# Substitutions at the interface between a four-helix minibinder and a DUF1311 domain-containing protein

Target, DUF1311 domain-containing protein from *Acinetobacter seifertii* (possibly one domain of it): MNYLKTFILTLVLLGSTSAFAQAKTEKPQLEECEDNGDMLGYALAIENICIVKLNDRYESYLQKLNKQCIAAYGEKKIANATKIGIMSVKAEMEETGRNSTCLRALSEYKDLFN

Starting minibinder, 77 residues: DDDDEEAIIELIDELASLVIRGEDVDIEEFFDAMDELERRRRARGDDDDEADEFMAAYERRYKSGGGGHDRAFRRIA

Predicted starting complex, target first:
Amino acid sequence: MNYLKTFILTLVLLGSTSAFAQAKTEKPQLEECEDNGDMLGYALAIENICIVKLNDRYESYLQKLNKQCIAAYGEKKIANATKIGIMSVKAEMEETGRNSTCLRALSEYKDLFN
Amino acid sequence: DDDDEEAIIELIDELASLVIRGEDVDIEEFFDAMDELERRRRARGDDDDEADEFMAAYERRYKSGGGGHDRAFRRIA
Repeated sequence: MNYLKTFILTLVLLGSTSAFAQAKTEKPQLEECEDNGDMLGYALAIENICIVKLNDRYESYLQKLNKQCIAAYGEKKIANATKIGIMSVKAEMEETGRNSTCLRALSEYKDLFN
Repeated sequence: DDDDEEAIIELIDELASLVIRGEDVDIEEFFDAMDELERRRRARGDDDDEADEFMAAYERRYKSGGGGHDRAFRRIA
């Protein structure tokens, strides 16, 4: 009896590993994913118009979450949020000019860019 | 023609997909495509209330509350 219980516990642990894998694949929230997509677009546009580089630690975090988000919700929803991030830079630059847009981005998001 | 506008929308969508895949994207091409789409819609006299409400809803969700990128930064800062 105890050997059979030990064998069943072993199978449950293997099943629990699969359940933990499923729980580890538990979706990030859609709002968090869309915010992350927005930041990817925003940061890319700022890098290009201001000739700065996204900090490697933040880039790694954003890309890691992005992969999880794409797996959870598909590319289209994330790409839609990314378009909005890029549009926000374009709109700000048209409203206040390139220099003001760059200064605000660098001061508002301390250490986000190198 | 309307097919040209659809091609511009598809280009914008493809450029955004490249961004989230981490591929190189010409941001000026992105900006130019967005400008051309806006110019074509205005030239048609198409005051598309549905499109305007869509953009306003997106802006309320992502920009007017501090923006999606602002919320993302606060999560990692």

The site lies mostly on the target's helices and is chemically varied. One end is acidic, with E31, E32, E34, D35 and D38. The middle is largely nonpolar, with I84, I86 and M87 flanked by the basic K83 and K90. E47, E59 and E75 add negative charge elsewhere, and Y58, Y61, Y109 and L112 form a partly aromatic edge. The starting binder meets this surface with four helices: helices 1 and 2 lie near the middle, helix 3 touches I84 and M87, and helix 4 reaches the acidic end and the tyrosines.

Every structure and binding effect described here is computed from structural models; none is measured. Each candidate carries several substitutions and is compared with the baseline, the best design so far.

## 1. M34D, A72Q and F73L

The predicted affinity of the M34D/A72Q/F73L candidate probably sinks below the baseline. In helix 2, D34 still lies against the target's M87 and K90 and adds a salt bridge with K90. In helix 4, Q72 gains a hydrogen bond to N36, while L73 keeps Y109, loses L112 and meets M39. These polar gains do not rescue the set; losing the aromatic ring at 73 may contribute. The baseline remains the starting design.

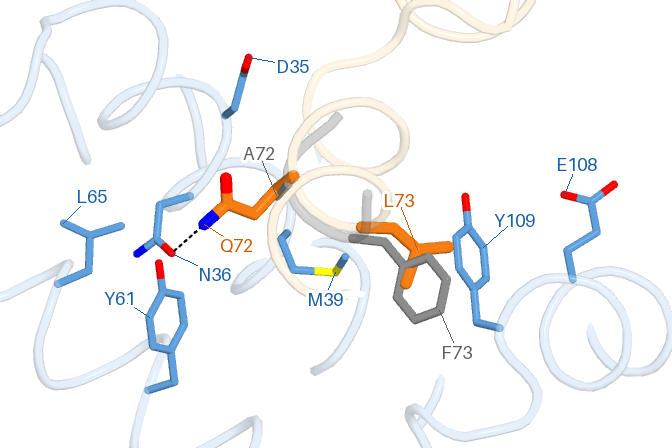
Close-up of A72Q and F73L, with old side chains gray, new ones orange and target residues D35, N36, M39, Y61, L65, E108 and Y109 blue. In every panel, a dashed line is a polar contact in that particular model; the description keeps to bonds found in a majority of the models.

## 2. I12A, R21W and R71L

Benchmarked against the baseline, the I12A/R21W/R71L candidate is predicted to rank far lower for binding. In helix 1, A12 largely loses I12's contact with K83, and W21 replaces a salt bridge to E75 with a hydrogen bond, also touching I70. In helix 4, R71 pairs with E31 and D35, whereas L71 only rests against D35. An uncharged residue probably suits this acidic patch poorly, but the three effects are not separated. None is carried forward.

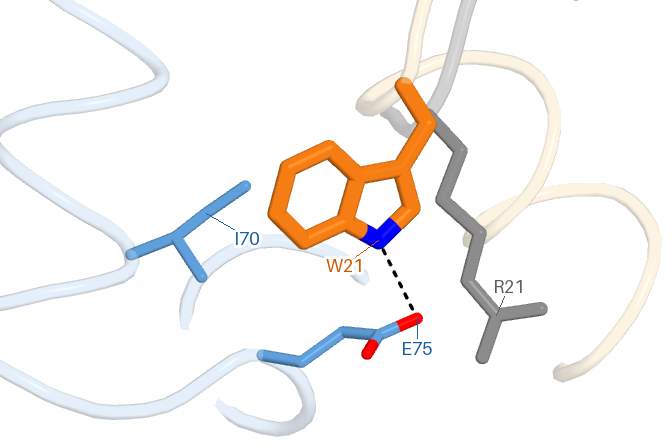
Close-up of R21W beside target residues I70 and E75.

## 3. I20A, D24R and G67R

The way I see it, I20A/D24R/G67R is a predicted gain for binding. In helix 1, A20 keeps its backbone hydrogen bond to N66 and its contacts with A79 and T82, but gives up I70, E75 and I78. In the loop after that helix, D24 has no lasting contact; R24 reaches L44 and forms salt bridges with E47 and E59, despite the nearby positive K53. R67, in the loop before helix 4, finds only the like-charged R104. The new pairing at 24 plausibly helps, though no variant isolates it. All three substitutions enter the baseline.

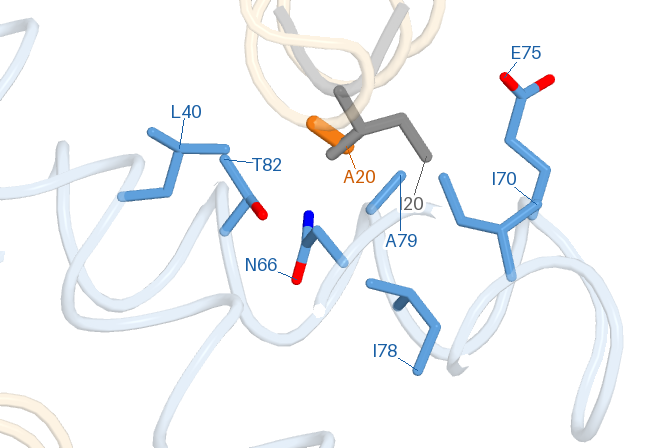
Close-up of I20A with target residues L40, N66, I70, E75, I78, A79 and T82.

## 4. D13E, R24A and R71W

In the D13E/R24A/R71W candidate, recognition of the target is predicted to be far poorer than in the baseline. E13, in helix 1, preserves the salt bridge with K83. A24 loses L44 and both glutamate partners, E47 and E59. In helix 4, W71 lies against E32 and D35 but cannot replace arginine's salt bridges with E31 and D35. The shared theme is lost positive charge opposite acidic residues, a likely but unisolated cause. The baseline keeps D13, R24 and R71.

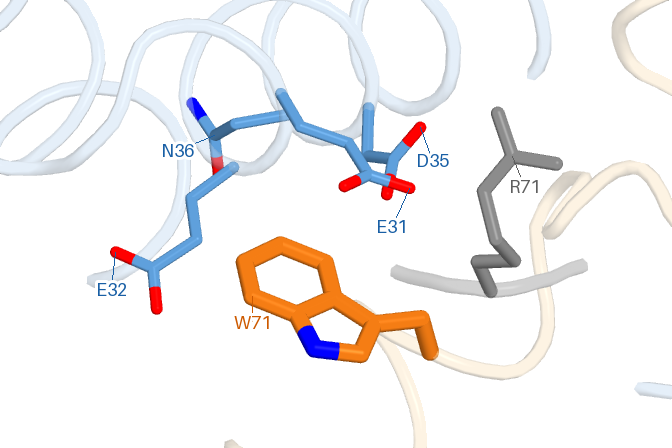
Close-up of R71W near target residues E31, E32, D35 and N36.

## 5. A16G, F54L and Y58F

It is binding to the target that is assessed for the A16G/F54L/Y58F candidate, and the variant is predicted to bind more strongly than the baseline. G16, in helix 1, touches the target as slightly as A16 did. In helix 3, F54 only grazes N80, while L54 settles against K83 and M87. Y58 meets I84 alone; F58 meets I84, M87, S88 and A91. Removing the tyrosine's hydroxyl probably suits these mostly nonpolar neighbors, but the gain belongs to the set. All three substitutions are carried forward.

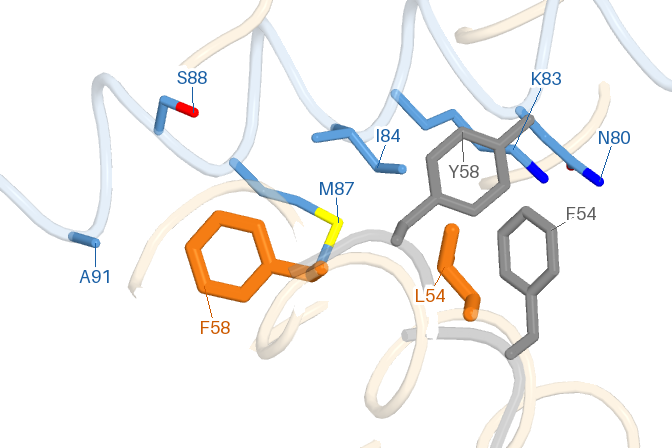
Close-up of Y58F and F54L with target residues N80, K83, I84, M87, S88 and A91, the old binder laid onto the new pose.

## 6. L18K, R61Q and F73W

The predicted affinity of the L18K/R61Q/F73W candidate probably stays about level with the baseline. Position 18, in helix 1, has no lasting target contact with either residue. In helix 3, Q61 exchanges R61's salt bridge with E34 and contact with I84 for a hydrogen bond to D38. In helix 4, W73 keeps F73's neighbors Y58, Y109 and K110 and adds M39 and L112. The larger aromatic surface may offset the lost charge pairing. The baseline is unchanged.

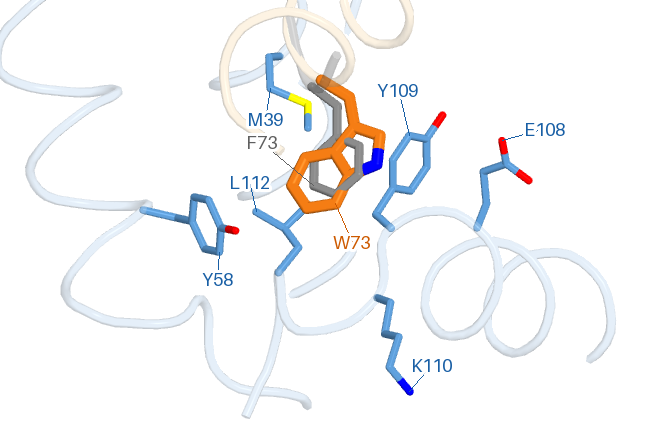
Close-up of F73W with target residues M39, Y58, E108, Y109, K110 and L112.

## 7. R21K, R67E and D70P

Benchmarked against the baseline, the R21K/R67E/D70P candidate is predicted to rank lower for binding. K21, in helix 1, retains the salt bridge with E75. E67 no longer sets a positive charge near R104, yet gains no lasting contact. In helix 4, P70 escapes D70's repulsive neighbor E108 but loses the hydrogen bond to Y109, which may matter more. The unsubstituted R61 also loses its salt bridge with E34. The baseline stays in place.

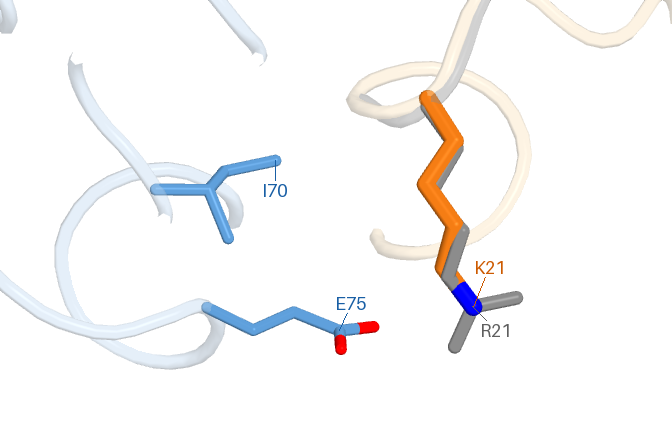
Close-up of R21K beside target residues I70 and E75.

## 8. R21M, Y62F and R67I

The way I see it, R21M/Y62F/R67I is a predicted loss for binding. M21 gives up the salt bridge with E75 for slight contact with Q63 and E75. In helix 3, Y62 rests against S88 and A91 and hydrogen-bonds to E95; F62 keeps none of this. I67 simply leaves the neighborhood of R104. Two polar partnerships with target glutamates disappear, a plausible joint cause. These substitutions are set aside.

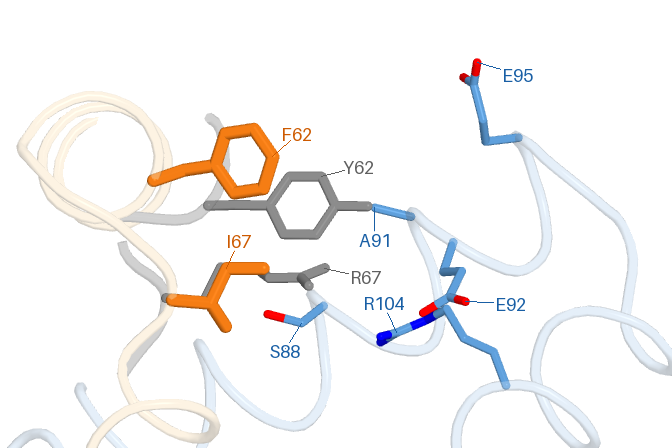
Close-up of Y62F and R67I with target residues S88, A91, E92, E95 and R104.

## 9. G68F, H69L and I76W

In the G68F/H69L/I76W candidate, recognition of the target is predicted to be poorer than in the baseline. At the start of helix 4, the backbones of G68 and H69 both hydrogen-bond to D38, and H69 makes a further hydrogen bond to it. F68 only lies against D38, and L69 retains just M39 and Y42. W76 keeps Y58 and Y61 and adds L112. That extra contact apparently does not repay the lost polar contacts at D38. The baseline keeps G68, H69 and I76.

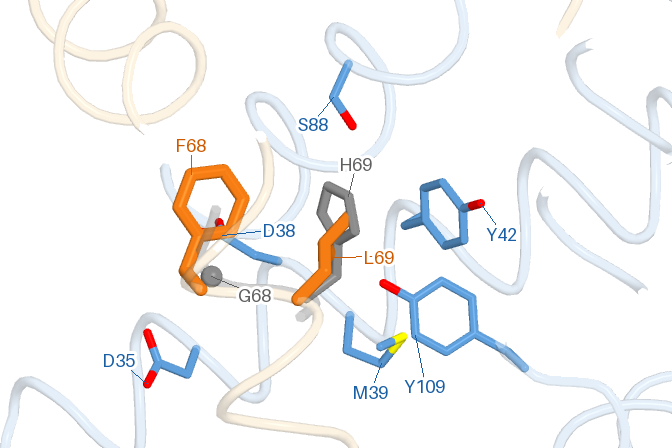
Close-up of H69L and G68F with target residues D35, D38, M39, Y42, S88 and Y109.

## 10. R21H, F31W and I76L

It is binding to the target that is assessed for the R21H/F31W/I76L candidate, and the variant is predicted to bind about as strongly as the baseline. H21 replaces the salt bridge with E75 by a hydrogen bond and also meets I70. In helix 2, W31 keeps F31's contacts with I49, I86, V89, K90 and M93, adding a hydrogen bond to the backbone of I86. L76 still rests against Y58 and Y61. The similar chemistry probably explains the even result. Nothing is carried forward.

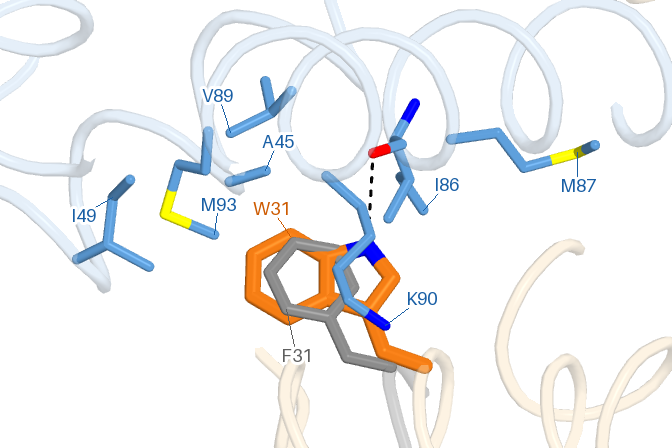
Close-up of F31W with target residues A45, I49, I86, M87, V89, K90 and M93.

## 11. D35R, Y62F and R71H

The predicted affinity of the D35R/Y62F/R71H candidate probably sinks below the baseline. In helix 2, D35 pairs with K90; R35 loses that bridge and barely meets M93. F62 moves to I84 and M87, without tyrosine's hydrogen bond to E95. H71 still touches D35 but loses the salt bridges with E31 and D35. Weakened charge pairing is the likeliest common cause. The baseline does not change.

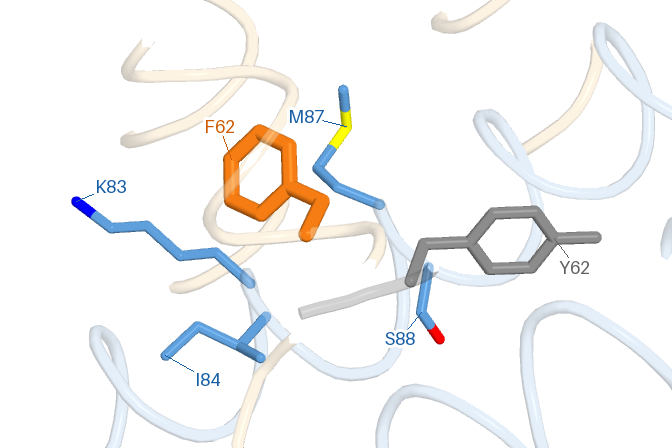
Close-up of Y62F with target residues K83, I84, M87 and S88, the old binder laid onto the new pose.

## 12. I27V, F58Y and Y62L

Benchmarked against the baseline, the I27V/F58Y/Y62L candidate is predicted to rank lower for binding. In helix 2, V27 keeps A45, N48 and I49 and gains a backbone hydrogen bond to N48, but loses I86. In helix 3, Y58 retains I84 and S88 while losing M87 and A91, and L62 has no lasting contact. Less nonpolar contact across the middle of the site may explain the drop. I27, F58 and Y62 remain.

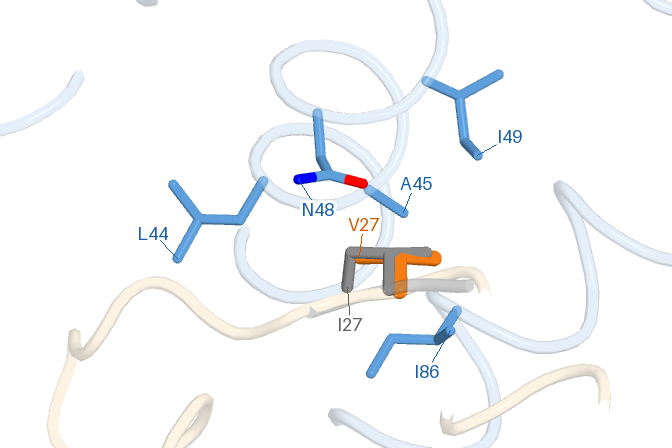
Close-up of I27V with target residues L44, A45, N48, I49 and I86.

## 13. F31L, L54I and F73M

The way I see it, F31L/L54I/F73M is a large predicted loss for binding. L31 retains only K90 from F31's wide set of contacts. I54 keeps M87 but loses K83, and M73 keeps Y109 but loses Y58 and K110. All three replacements are nonpolar, so hydrophobicity alone seems insufficient; the loss of two aromatic rings probably contributes. The baseline stands.

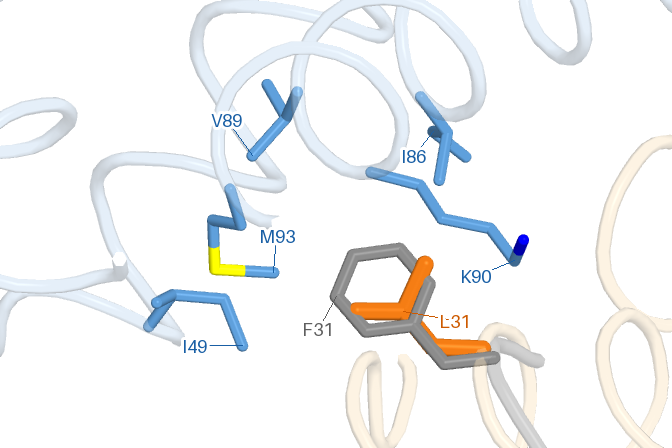
Close-up of F31L with target residues I49, I86, V89, K90 and M93.

## 14. E38L, E50N and R61N

In the E38L/E50N/R61N candidate, recognition of the target is predicted to be about equal to that of the baseline. E38, in helix 2, only skims K90, and L38 loses even that. In helix 3, N50 gives up the salt bridge with K76, while N61 gives up the one with E34 and only brushes I84 and S88. These bridges may therefore contribute little, or other shifts may compensate. The baseline is retained.

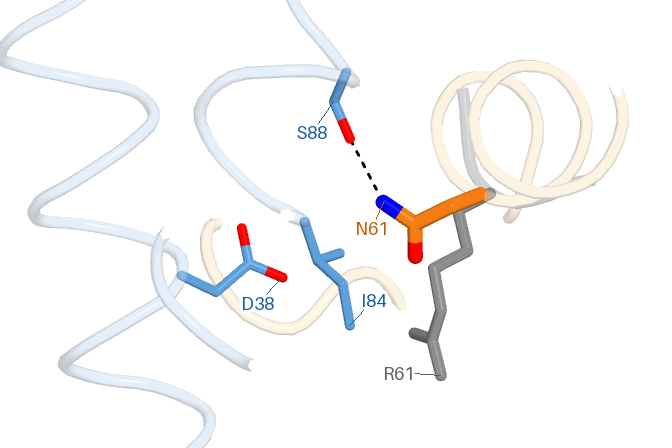
Close-up of R61N with target residues D38, I84 and S88, the old binder laid onto the new pose.

## 15. L54E, R75Y and I76Y

It is binding to the target that is assessed for the L54E/R75Y/I76Y candidate, and the variant is predicted to bind far less strongly than the baseline. E54 loses K83 and M87, keeping only a faint contact with N80. In helix 4, Y75 stays against E32 and D35 but exchanges a salt bridge with D35 for a hydrogen bond. Y76 keeps Y58 and Y61 and gains L112. A charged residue at 54 probably fits poorly beside M87, though the set does not isolate it. No substitution is kept.

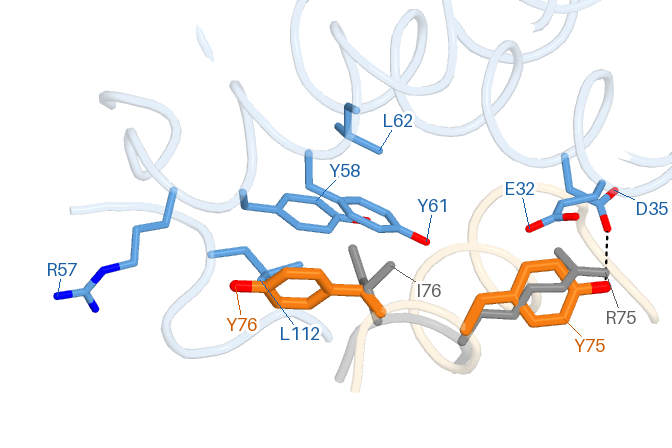
Close-up of I76Y and R75Y with target residues E32, D35, R57, Y58, Y61, L62 and L112.

## 16. S17D, L54Y and F73E

The predicted affinity of the S17D/L54Y/F73E candidate probably sinks far below the baseline. In helix 1, D17 places a negative charge near E75. Y54 barely reaches K83 and loses M87. E73 retains Y109 but not Y58 or K110. Negative charge beside E75, and in place of an aromatic ring at 73, is a plausible source of the loss. The baseline remains as before.

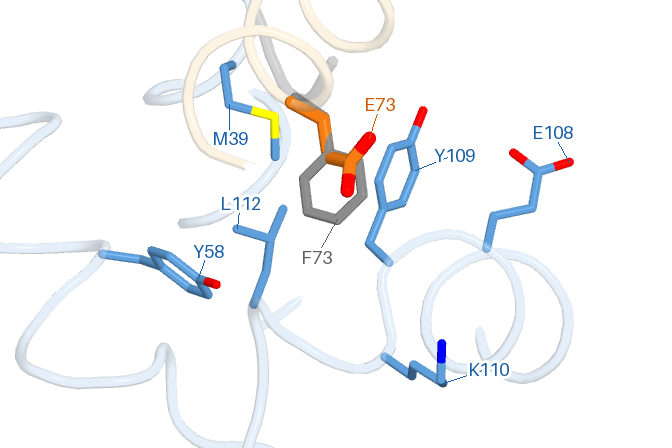
Close-up of F73E with target residues M39, Y58, E108, Y109, K110 and L112.

## 17. G22H, R24K and D70S

Benchmarked against the baseline, the G22H/R24K/D70S candidate is predicted to rank far lower for binding. H22, at the end of helix 1, gains a hydrogen bond to Q63. K24 keeps the positive charge but loses L44 and the salt bridges with E47 and E59. S70 preserves the hydrogen bond to Y109 and removes the negative charge near E108. The lost contacts at 24 are the clearest candidate cause, not a proven one. G22, R24 and D70 stay.

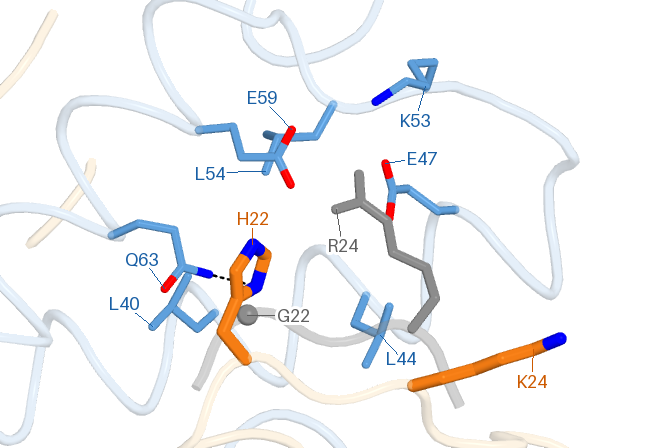
Close-up of R24K and G22H with target residues L40, L44, E47, K53, L54, E59 and Q63.

## 18. R61L, Y62R and F73Y

The way I see it, R61L/Y62R/F73Y is a predicted loss for binding. L61 has no lasting target contact, and R62 only grazes I84, losing S88, A91 and the hydrogen bond to E95. Y73 gives up Y58 but gains M39 and a hydrogen bond to the backbone of K110. The losses in helix 3 probably outweigh that gain. The baseline is not replaced.

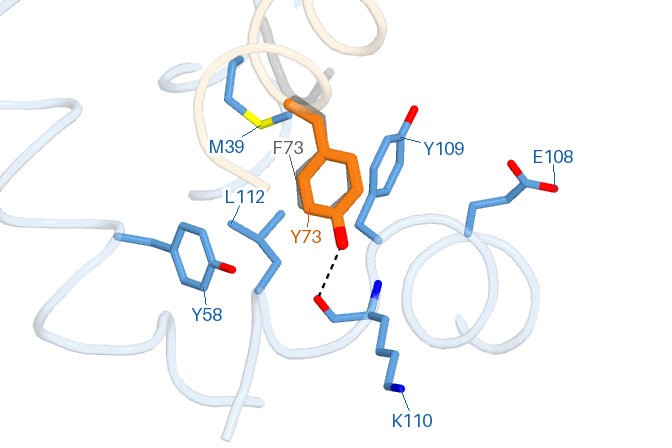
Close-up of F73Y with target residues M39, Y58, E108, Y109, K110 and L112.

## The final design

The best design is the one reached with A16G, F54L and Y58F, added to I20A, D24R and G67R. Its predicted binding is far better than that of the starting design. Final sequence: DDDDEEAIIELIDELGSLVARGERVDIEEFFDAMDELERRRRARGDDDDEADELMAAFERRYKSGGRGHDRAFRRIA

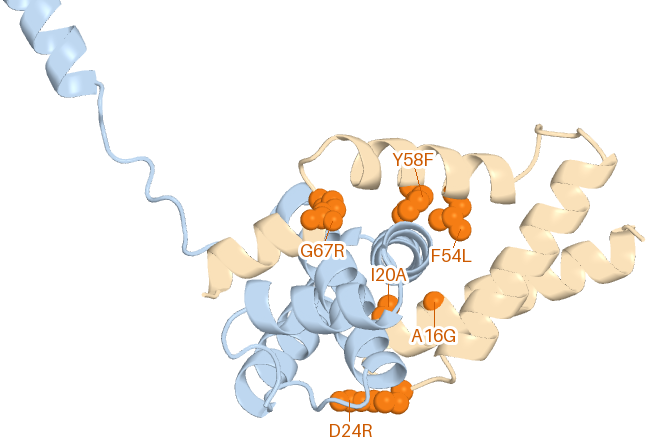
The whole final complex, with the target pale blue, the binder pale orange and the side chains that differ from the start shown as orange spheres.

## What this target wants from a binder

The predictions favor positive charge where the target is acidic. Arginine at 71 faces E31 and D35, and leucine, tryptophan and histidine there all fall in losing sets. Arginine at 24 reaches E47 and E59; alanine and lysine both lose those bridges in losing sets. Not every bridge matters equally: asparagine at 50, and glutamine or asparagine at 61, occur in level sets, as does histidine at 21.

Across the nonpolar middle, the predictions favor broad, well-fitted side chains: phenylalanine or tryptophan at 31, leucine at 54 and phenylalanine at 58. Isoleucine, glutamate and tyrosine at 54 all accompany large losses. Near Y58 and Y109, phenylalanine or tryptophan at 73 looks suitable, while leucine, methionine, glutamate and tyrosine appear only in losing sets. At 76, isoleucine or leucine seems sufficient; larger aromatics add contact with L112 without a predicted gain.

Some positions need polar contacts. Tyrosine at 62 touches S88 and A91 and hydrogen-bonds to E95, and every replacement tried belongs to a losing set. G68 and H69 are best kept for their hydrogen bonds to D38, and aspartate at 35 for its bridge to K90.

The predictions advise against negative charge near E75, loss of arginine near the acidic residues, and trading well-placed contacts for mere size. Because substitutions were always tested together, these are preferences inferred from patterns, not proven effects of single residues.